The starting design was an antibody Fv set against a PIN domain nuclease from Bacteroidota, a component of a toxin-antitoxin system.

Target: MDLLLDTHALIWFLEGDASLSETARKAIENIVNKKYISIISFYEIAIKLKTGKLKLRQPLNNYFQSALSYDIVVLPINEKYLSEYDNIPLFPVHKDPFDRLIIATAVVEKLEIITIDEKFSNYHELVSIVW

Starting design: VH: EVQLVQSGAEVKKPGASVKVSCKASGYTFTSFNMHWVRQAPGQGLEWIGGIIPPFGDTYYRRKFQGRVTMTADTSTSTVYMELSSLRSEDTAVYYCARDLSRISFELSPFGYWGQGTLVTVSS VL: DVQVTQSPSSLSASVGDRVTITCRSSQSLSILGFKDDLSWYLHKPGKAPQLLIYDADERASGVPDRFSGSGSGTDFTLTISSLQPEDFATYYCLQDLFATYTFGQGTKVEIK

Modelled complex:
């Protein structure tokens, strides 16, 4: 099972936070599973730190390095993801461009998304959710 | 149901300290941040600061930095706010308020409020 | 420091009136790709404040649909489409950009 973590799941995993579900934690910890995070999630974190919408216990670089130590592969933005973005339905209740790019990435790379966010269920025709 | 129950009214002299408690129930205590907001007589609402219960990290309005201490006790689902070096202008109703986000590292507005605690500072 | 200023400071109205209250931020609250972090509260003496609107235009759970929020950037509006007896209160906007929560000074809505 090949996994794409959303931004919140990454932070919870790296901090050992109990807010990450046992199902998600076991999936990430299973060495058979390939694990990915989009670089756009780190961009989202950087913006939220600058605007004060998010507070982290450590500098952003520490989270980046910690992800690498767990063999979580950081995916760059690929032009295929941007092309796929146009095919993702736009729902009135879910317009977040970071989440939509994560979905497009998961579609192109055939990844299952680890997320608690119920808004991702709107995309069940396109992606599978692990939680 | 979400409930925030605060400690009772306090009367203090200038220069003293006050510690107000807020006991939470009806939700997972460590999933949400707690804030303190006050209203002095004839004045508007004023945010004092917040605490992130899983880590105990705090963030205070600069005006209160050095005079306020917020703590959380996860075993009793209770947050505390202590305000020191009290002045007459600290006379106010103090509210605890829980935010909306179950993502404690993200800031969000205040969805649930305690009943308020009157703190009176008089010589 | 982001400041928010409400207008008017007070108003008199009758039951059934349409009421509008404005909140102006000293800095834009808009960040591309993110919702505007502006909320509205109702507060009556002797009661706890009550959240009405969050994310500029989202109605909180249990809030009657006569309350609506609008605006973006620096200018935000709370609208009460038909004022009810229980709506006479003081209304506050709140912003939370840059890890600092700032309330407006309040707008008192009184019986005419």
């Amino acid at each position: 099972m090949d996994l794409l973590l959303d931004t919140h799941a990454l932070i919870w995993f790296l901090e050992g936070d109990a807010s990450l579900s046992e199902t998600a934690r076991k999936a990430i910890e299973n060495i058979v599973n390939k694990k990915y995070i989009s670089i756009i999630s780190f961009y989202e974190i950087a913006i939220k730190l600058k605007t004060g919408k998010l507070k982290l216990r450590q500098p952003l670089n520490n989270y980046f390095q910690s992800a690498l130590s767990y063999d979580i592969v950081v995916l760059p933005i690929n032009e295929k993801y941007l092309s796929e973005y146009d095919n993702i339905p736009l729902f009135p209740v879910h317009k977040d461009p970071f989440d939509r790019l994560i979905i497009a990435t998961a579609v192109v790379e055939k990844l299952e998304i680890i997320t608690i966010d119920e808004k991702f269920s709107n995309y069940h025709e396109l992606v599978s959710i692990v939680w | 149901e979400v409930q925030l129950v605060q400690s009772g009214a306090e009367v203090k002299k200038p220069g003293a300290s006050v510690k107000v408690s807020c006991k939470a129930s009806g939700y997972t205590f460590t999933s949400f941040n707690m804030h303190w907001v006050r209203q002095a007589p004839g004045q508007g609402l004023e945010w004092i600061g917040g605490i992130i219960p899983p880590f105990g990290d705090t963030y205070y309005r600069r005006k209160f930095q050095g005079r306020v201490t917020m703590t959380a006790d996860t075993s009793t689902s209770t947050v505390y706010m202590e305000l020191s070096s009290l002045r007459s202008e600290d006379t106010a109703v103090y509210y605890c308020a829980r935010d909306l986000s179950r993502i404690s590292f993200e800031l969000s507005p205040f969805g649930y409020w305690g009943q308020g605690t009157l703190v009176t500072v008089s010589s | 420091d982001v400041q928010v200023t409400q207008s008017p400071s007070s108003l008199s109205a009758s039951v059934g009136d349409r009421v509008t209250i404005t909140c102006r931020s000293s800095q834009s609250l808009s960040i591309l790709g993110f919702k505007d972090d502006l909320s509205w509260y109702l507060h009556k003496p002797g009661k706890a404040p009550q959240l009405l609107i969050y994310d500029a235009d989202e109605r909180a759970s249990g809030v009657p649909d006569r309350f609506s929020g609008s605006g973006s950037g620096t200018d935000f509006t709370l609208t009460i489409s038909s004022l009810q007896p229980e709506d006479f209160a003081t209304y506050y906007c709140l912003q939370d950009l840059f890890a600092t929560y700032t309330f407006g000074q309040g707008t008192k809505v009184e019986i005419k």

All structures and outcomes were computed by comparing predicted interfaces, not measured. Numbering runs sequentially along each chain. HC and LC mark the binder's heavy and light chains, and unmarked residues are the target's.

CDR-H3 sat centrally, with HC I103 and HC F105 against H8 and W12, and its backbone hydrogen bonded to the target loop at K53 and K55. LC D37 and LC D96 formed salt bridges with K53, while CDR-H2 reached K55 and R57.

The first edit, HC E106->L, replaced a glutamate that hydrogen bonded to H8, formed a salt bridge with K48 and touched L54. This variant was predicted to bind far worse and was discarded. It had no reliable pose, probably because leucine can supply neither polar interaction.

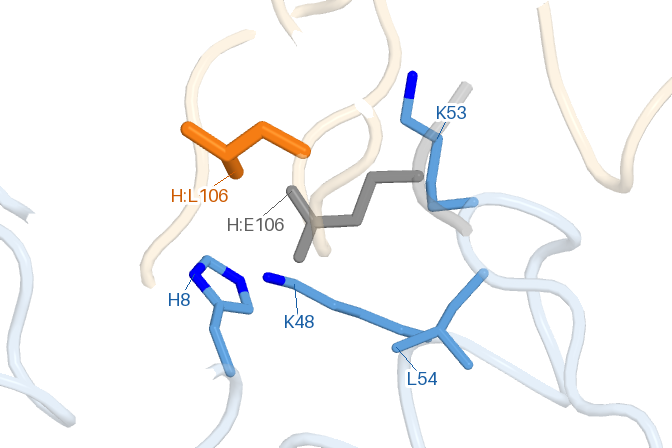
HC E106->L laid onto the earlier pose near H8, K48 and L54, with the old side chain gray, the new one orange and target residues blue. Here and below, any dashes link polar atoms that lie close in one sampled model; the text follows the consensus of the predictions, so the two can differ.

HC F55->Y added a hydroxyl to a ring resting on R57. The modelled grip tightened greatly, and this became the working design. Tyrosine kept the R57 contact and hydrogen bonded to D17, the likely source of the gain. Elsewhere, LC L97 settled against T51 and K53.

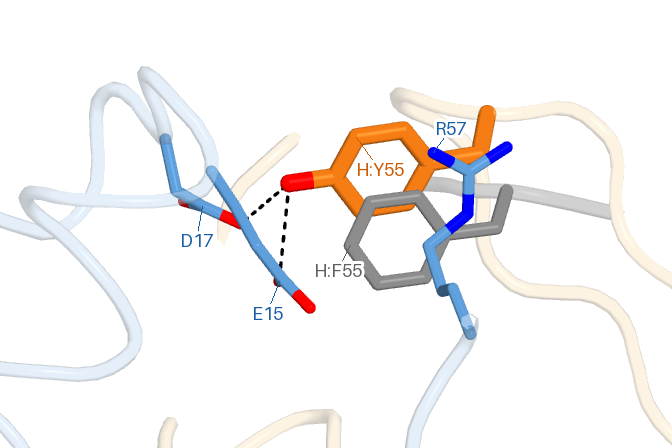
HC F55->Y beside target E15, D17 and R57.

HC Y55->L then exchanged that tyrosine, with its D17 and R57 contacts, for an aliphatic residue. For predicted binding, this was highly detrimental, so tyrosine stayed. Leucine still touched R57, but the D17 bond vanished, as did a salt bridge from HC D57 to R57, and HC F105 left H8 and W12. The tyrosine may help seat both loops.

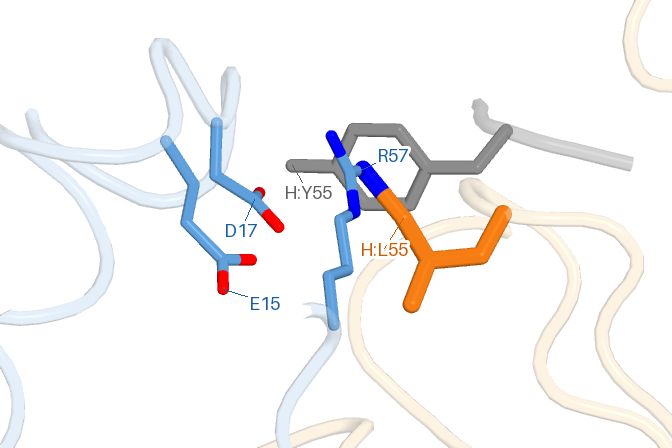
HC Y55->L beside target E15, D17 and R57.

HC L107->I altered a residue that lay against K53 and bonded to it through the backbone. Relative to the working design, predicted affinity dropped, and leucine was retained. Isoleucine added contact with K55 but kept only one of two hydrogen bonds to K53. Branching next to the backbone may hinder this close pairing of loops.

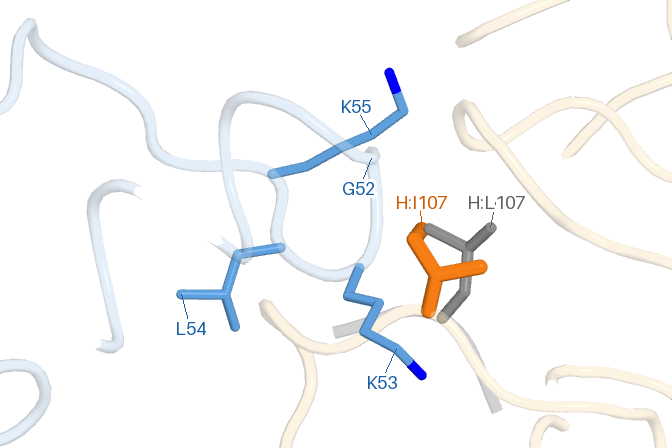
HC L107->I along target G52 to K55.

The next variant combined HC Y55->L, LC F34->L and LC A99->G. The tyrosine contacted D17 and R57, the phenylalanine lay on E44, K48 and target F98, and the alanine's backbone bonded to G52. With these edits, affinity was expected to fall, and none was kept. Glycine preserved the G52 bond, but HC L55 lost D17 and LC L34 reached only K48. Either missing ring could account for the decline.

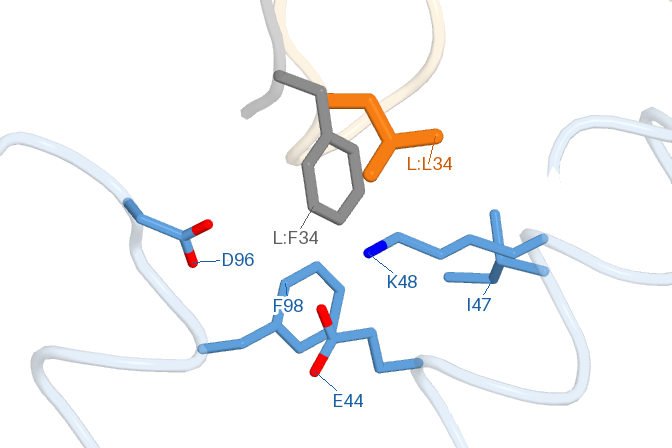
LC F34->L among target E44, I47, K48 and F98.

HC E106->D shortened the acid that engaged H8, K48 and L54. Computed binding was far weaker, and glutamate stayed. No dependable pose emerged. Taken with the leucine result, this suggests the site needs both a carboxylate and the reach to place it.

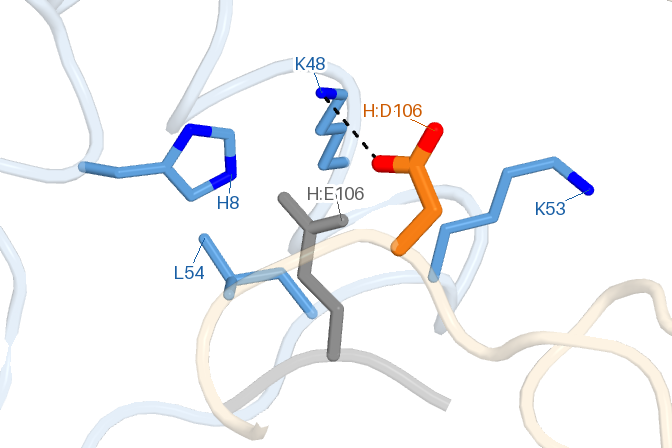
HC E106->D near target H8, K48 and L54.

HC P54->A and LC K35->P changed CDR-H2 and CDR-L1 residues that had no lasting contact with the target. The variant was predicted to bind better and became the working design. Neither new residue made a stable contact, so contacts do not explain the gain. Proline restricts the backbone, and either edit might have adjusted loop shape.

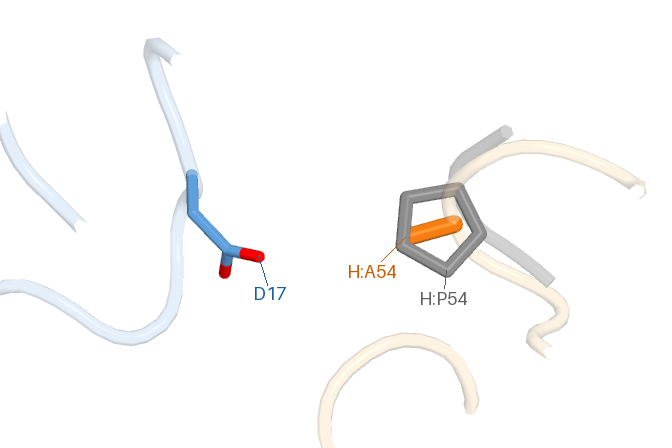
HC P54->A with target D17.

HC Y55->L, HC D57->E and LC L97->F came together. The tyrosine met D17 and R57, the aspartate paired with R57, and the leucine touched T51 and K53. The modelled grip loosened sharply, and the variant was dropped. HC L55 kept only R57, HC E57 merely grazed K55, and LC F97 found no steady partner. HC F105 again left H8 and W12, as with HC Y55->L alone, so the other edits' share is unclear.

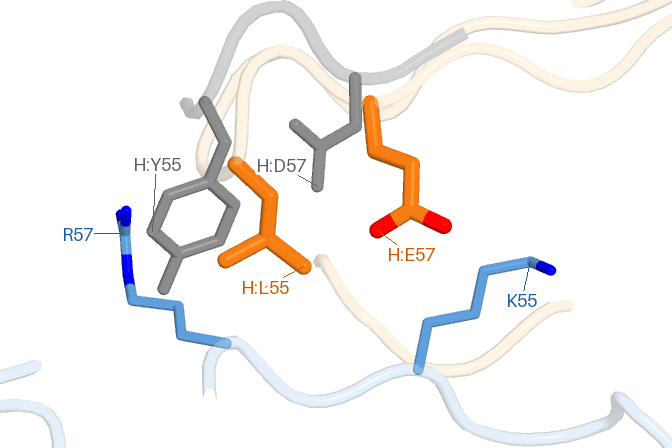
HC Y55->L and HC D57->E near target K55 and R57, with the old binder laid onto the new pose.

HC F105->Y was paired with LC A99->T. The phenylalanine nestled among H8, I11, W12 and L54, while the alanine bonded to G52. The pair was detrimental to predicted binding and was set aside. Threonine kept the G52 bond, but tyrosine left the pocket to lie on K55 and hydrogen bond to R57. Its hydroxyl probably suited that largely nonpolar pocket poorly, although the edit was not tested alone.

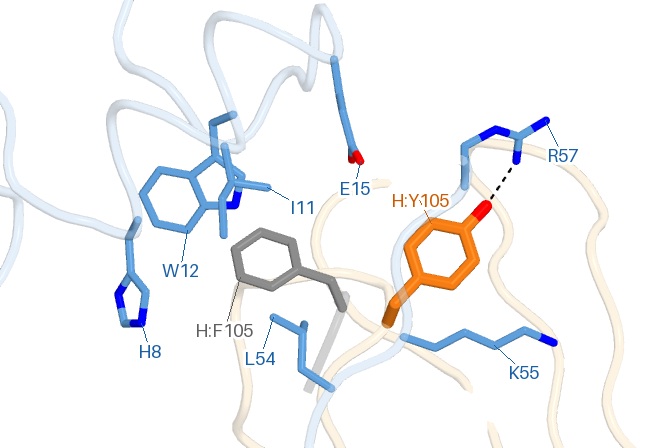
HC F105->Y with target H8, I11, W12, L54, K55 and R57.

HC Y55->F, HC R102->K and LC D37->Y replaced, respectively, the hydrogen bond donor to D17, an arginine resting on I116 and an acid paired with K53. Against the working design, they lowered predicted affinity and were not adopted. The lysine shifted to W12, and the new rings touched R57 and K53 without the former polar bonds. Those losses plausibly contributed, as did HC F105 slipping from H8, I11 and W12.

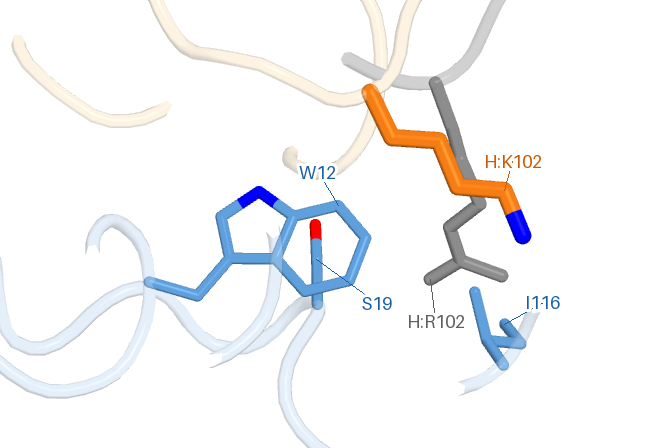
HC R102->K near target W12, S19 and I116.

HC D57->E and HC F105->L changed the partner of R57 and the ring in the W12 pocket. A binder carrying both was expected to lose affinity, so neither went forward. Glutamate paired with K55 instead, and leucine lay along K55, L56 and R57. Like tyrosine, it kept the backbone bond to K55 but vacated the pocket, a likely cost.

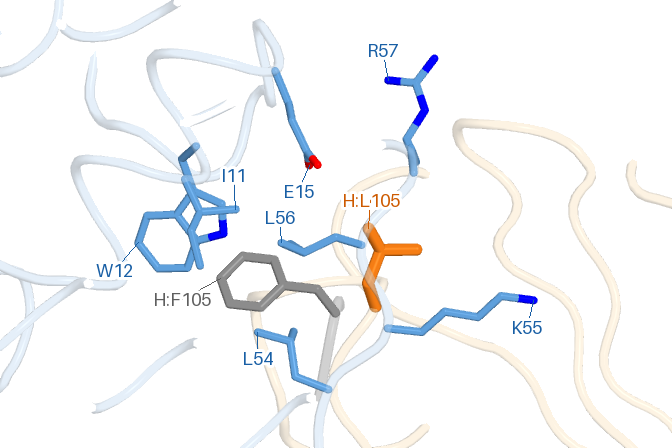
HC F105->L with target I11, W12 and L54 to R57.

HC S104->N, HC L107->F and LC I31->T followed. The serine only brushed D17, the leucine held K53, and the isoleucine touched T51. Computed binding was tighter, making this the working design. Asparagine hydrogen bonded to W12 and D17, while phenylalanine kept both bonds to K53 and spread across K53, L54 and K55. Threonine just skimmed I47 and T51. The HC edits seem the likelier contributors, but none of the three was isolated.

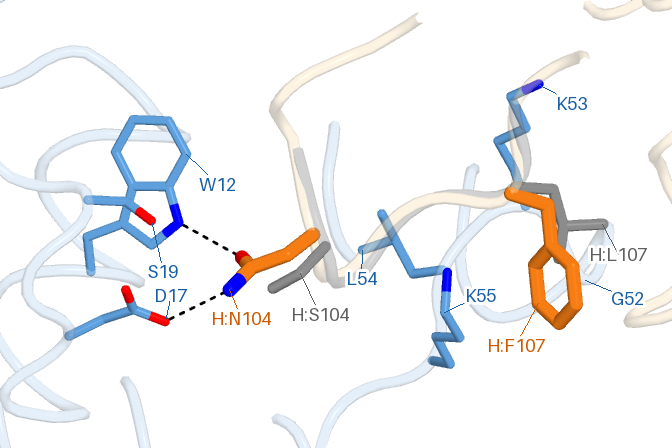
HC L107->F and HC S104->N with target W12, D17 and K53 to K55.

LC A60->E changed a CDR-L2 residue with no stable target contact, and LC L97->R replaced the leucine on T51 and K53. The variant was predicted to bind about equally, and the working design stood. Arginine still touched T51 and glutamate stayed unengaged, so the interface apparently changed little.

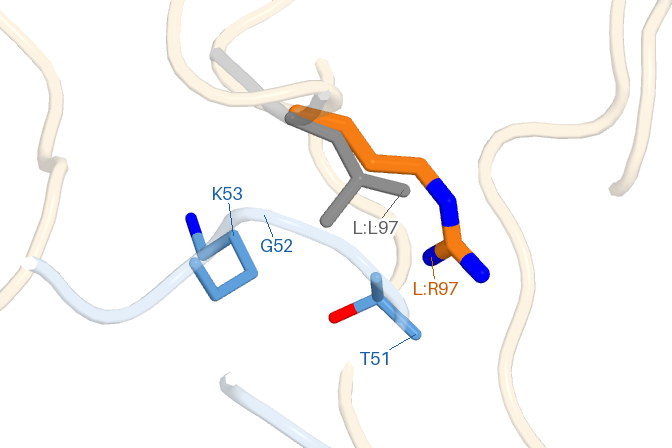
LC L97->R beside target T51, G52 and K53.

LC D37->G and LC D96->F replaced both acids paired with K53. The predicted grip loosened, and the aspartates remained. Glycine made no lasting contact, while phenylalanine leaned on G52 and K53. That packing apparently could not repay the loss of two salt bridges.

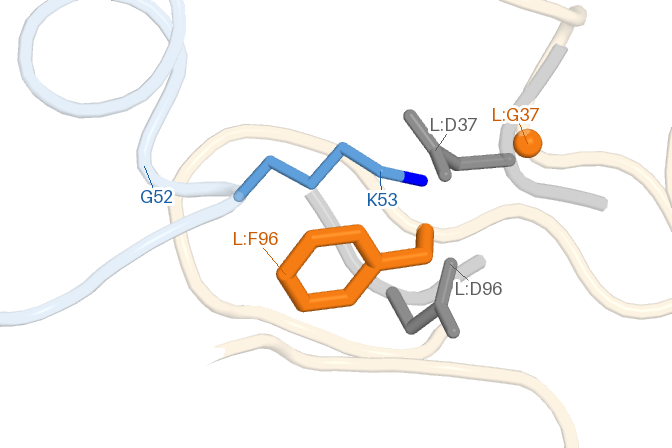
LC D96->F and LC D37->G near target G52 and K53.

HC F107->E and LC F98->S replaced two aromatic residues, one covering K53 to K55 and the other bonded to T51 through its backbone. For computed binding, the pair was severely detrimental and was rejected. No trustworthy pose was available to explain this. An acid might seem suited to two lysines, but their aliphatic stems may favor a ring, and the serine may also have contributed.

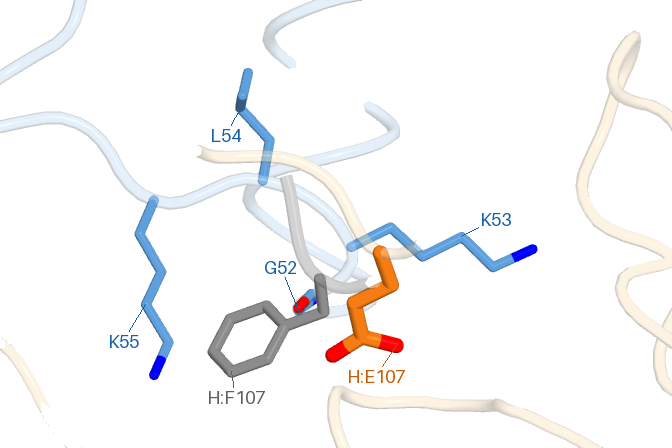
HC F107->E along target G52 to K55.

LC L97->Y and LC A99->G altered CDR-L3, where leucine touched T51 and K53 and alanine bonded to G52. Compared with the working design, predicted affinity fell steeply, and both were discarded. Tyrosine held no steady contact, and glycine scarcely reached G52. LC D96 lost its salt bridge to K53, and LC F98 its bond to T51. Since glycine had preserved the G52 bond earlier, the bulky ring, alone or with glycine's flexibility, probably unsettled the loop.

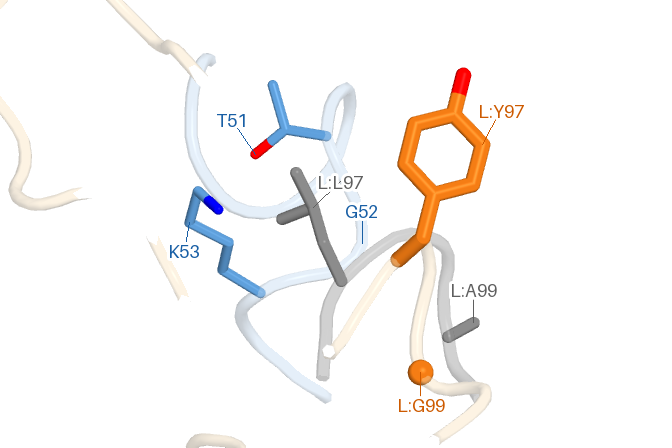
LC L97->Y and LC A99->G beside target T51, G52 and K53.

The best design overall carried HC P54->A, HC F55->Y, HC S104->N, HC L107->F, LC I31->T and LC K35->P, and was predicted to bind far better than the start.

Final design: VH: EVQLVQSGAEVKKPGASVKVSCKASGYTFTSFNMHWVRQAPGQGLEWIGGIIPAYGDTYYRRKFQGRVTMTADTSTSTVYMELSSLRSEDTAVYYCARDLSRINFEFSPFGYWGQGTLVTVSS VL: DVQVTQSPSSLSASVGDRVTITCRSSQSLSTLGFPDDLSWYLHKPGKAPQLLIYDADERASGVPDRFSGSGSGTDFTLTISSLQPEDFATYYCLQDLFATYTFGQGTKVEIK

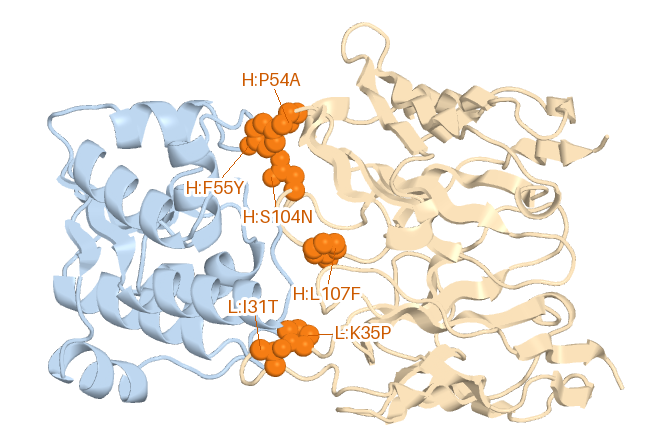
The final complex, with the target pale blue, the binder pale orange and side chains that differ from the start as orange spheres.

Against this target, the predictions favored a CDR-H3 whose backbone paired with the K53 to K55 loop. Around that pairing, they favored phenylalanine at HC 105 for the H8, I11, W12 and L54 pocket, and glutamate at HC 106 to reach H8 and K48. In CDR-H2, tyrosine at HC 55 linked D17 with R57. Combined edits gave less direct support for asparagine at HC 104, phenylalanine at HC 107, aspartate at HC 57, an aromatic ring at LC 34, and acids at LC 37 and LC 96 around K53.

The predictions disfavored shortening or neutralizing HC E106, removing the hydroxyl or ring of HC Y55, and placing isoleucine at HC 107. Variants with tyrosine or leucine at HC 105, an acid at HC 107 or an aromatic ring at LC 97 also fared poorly, though always alongside other edits.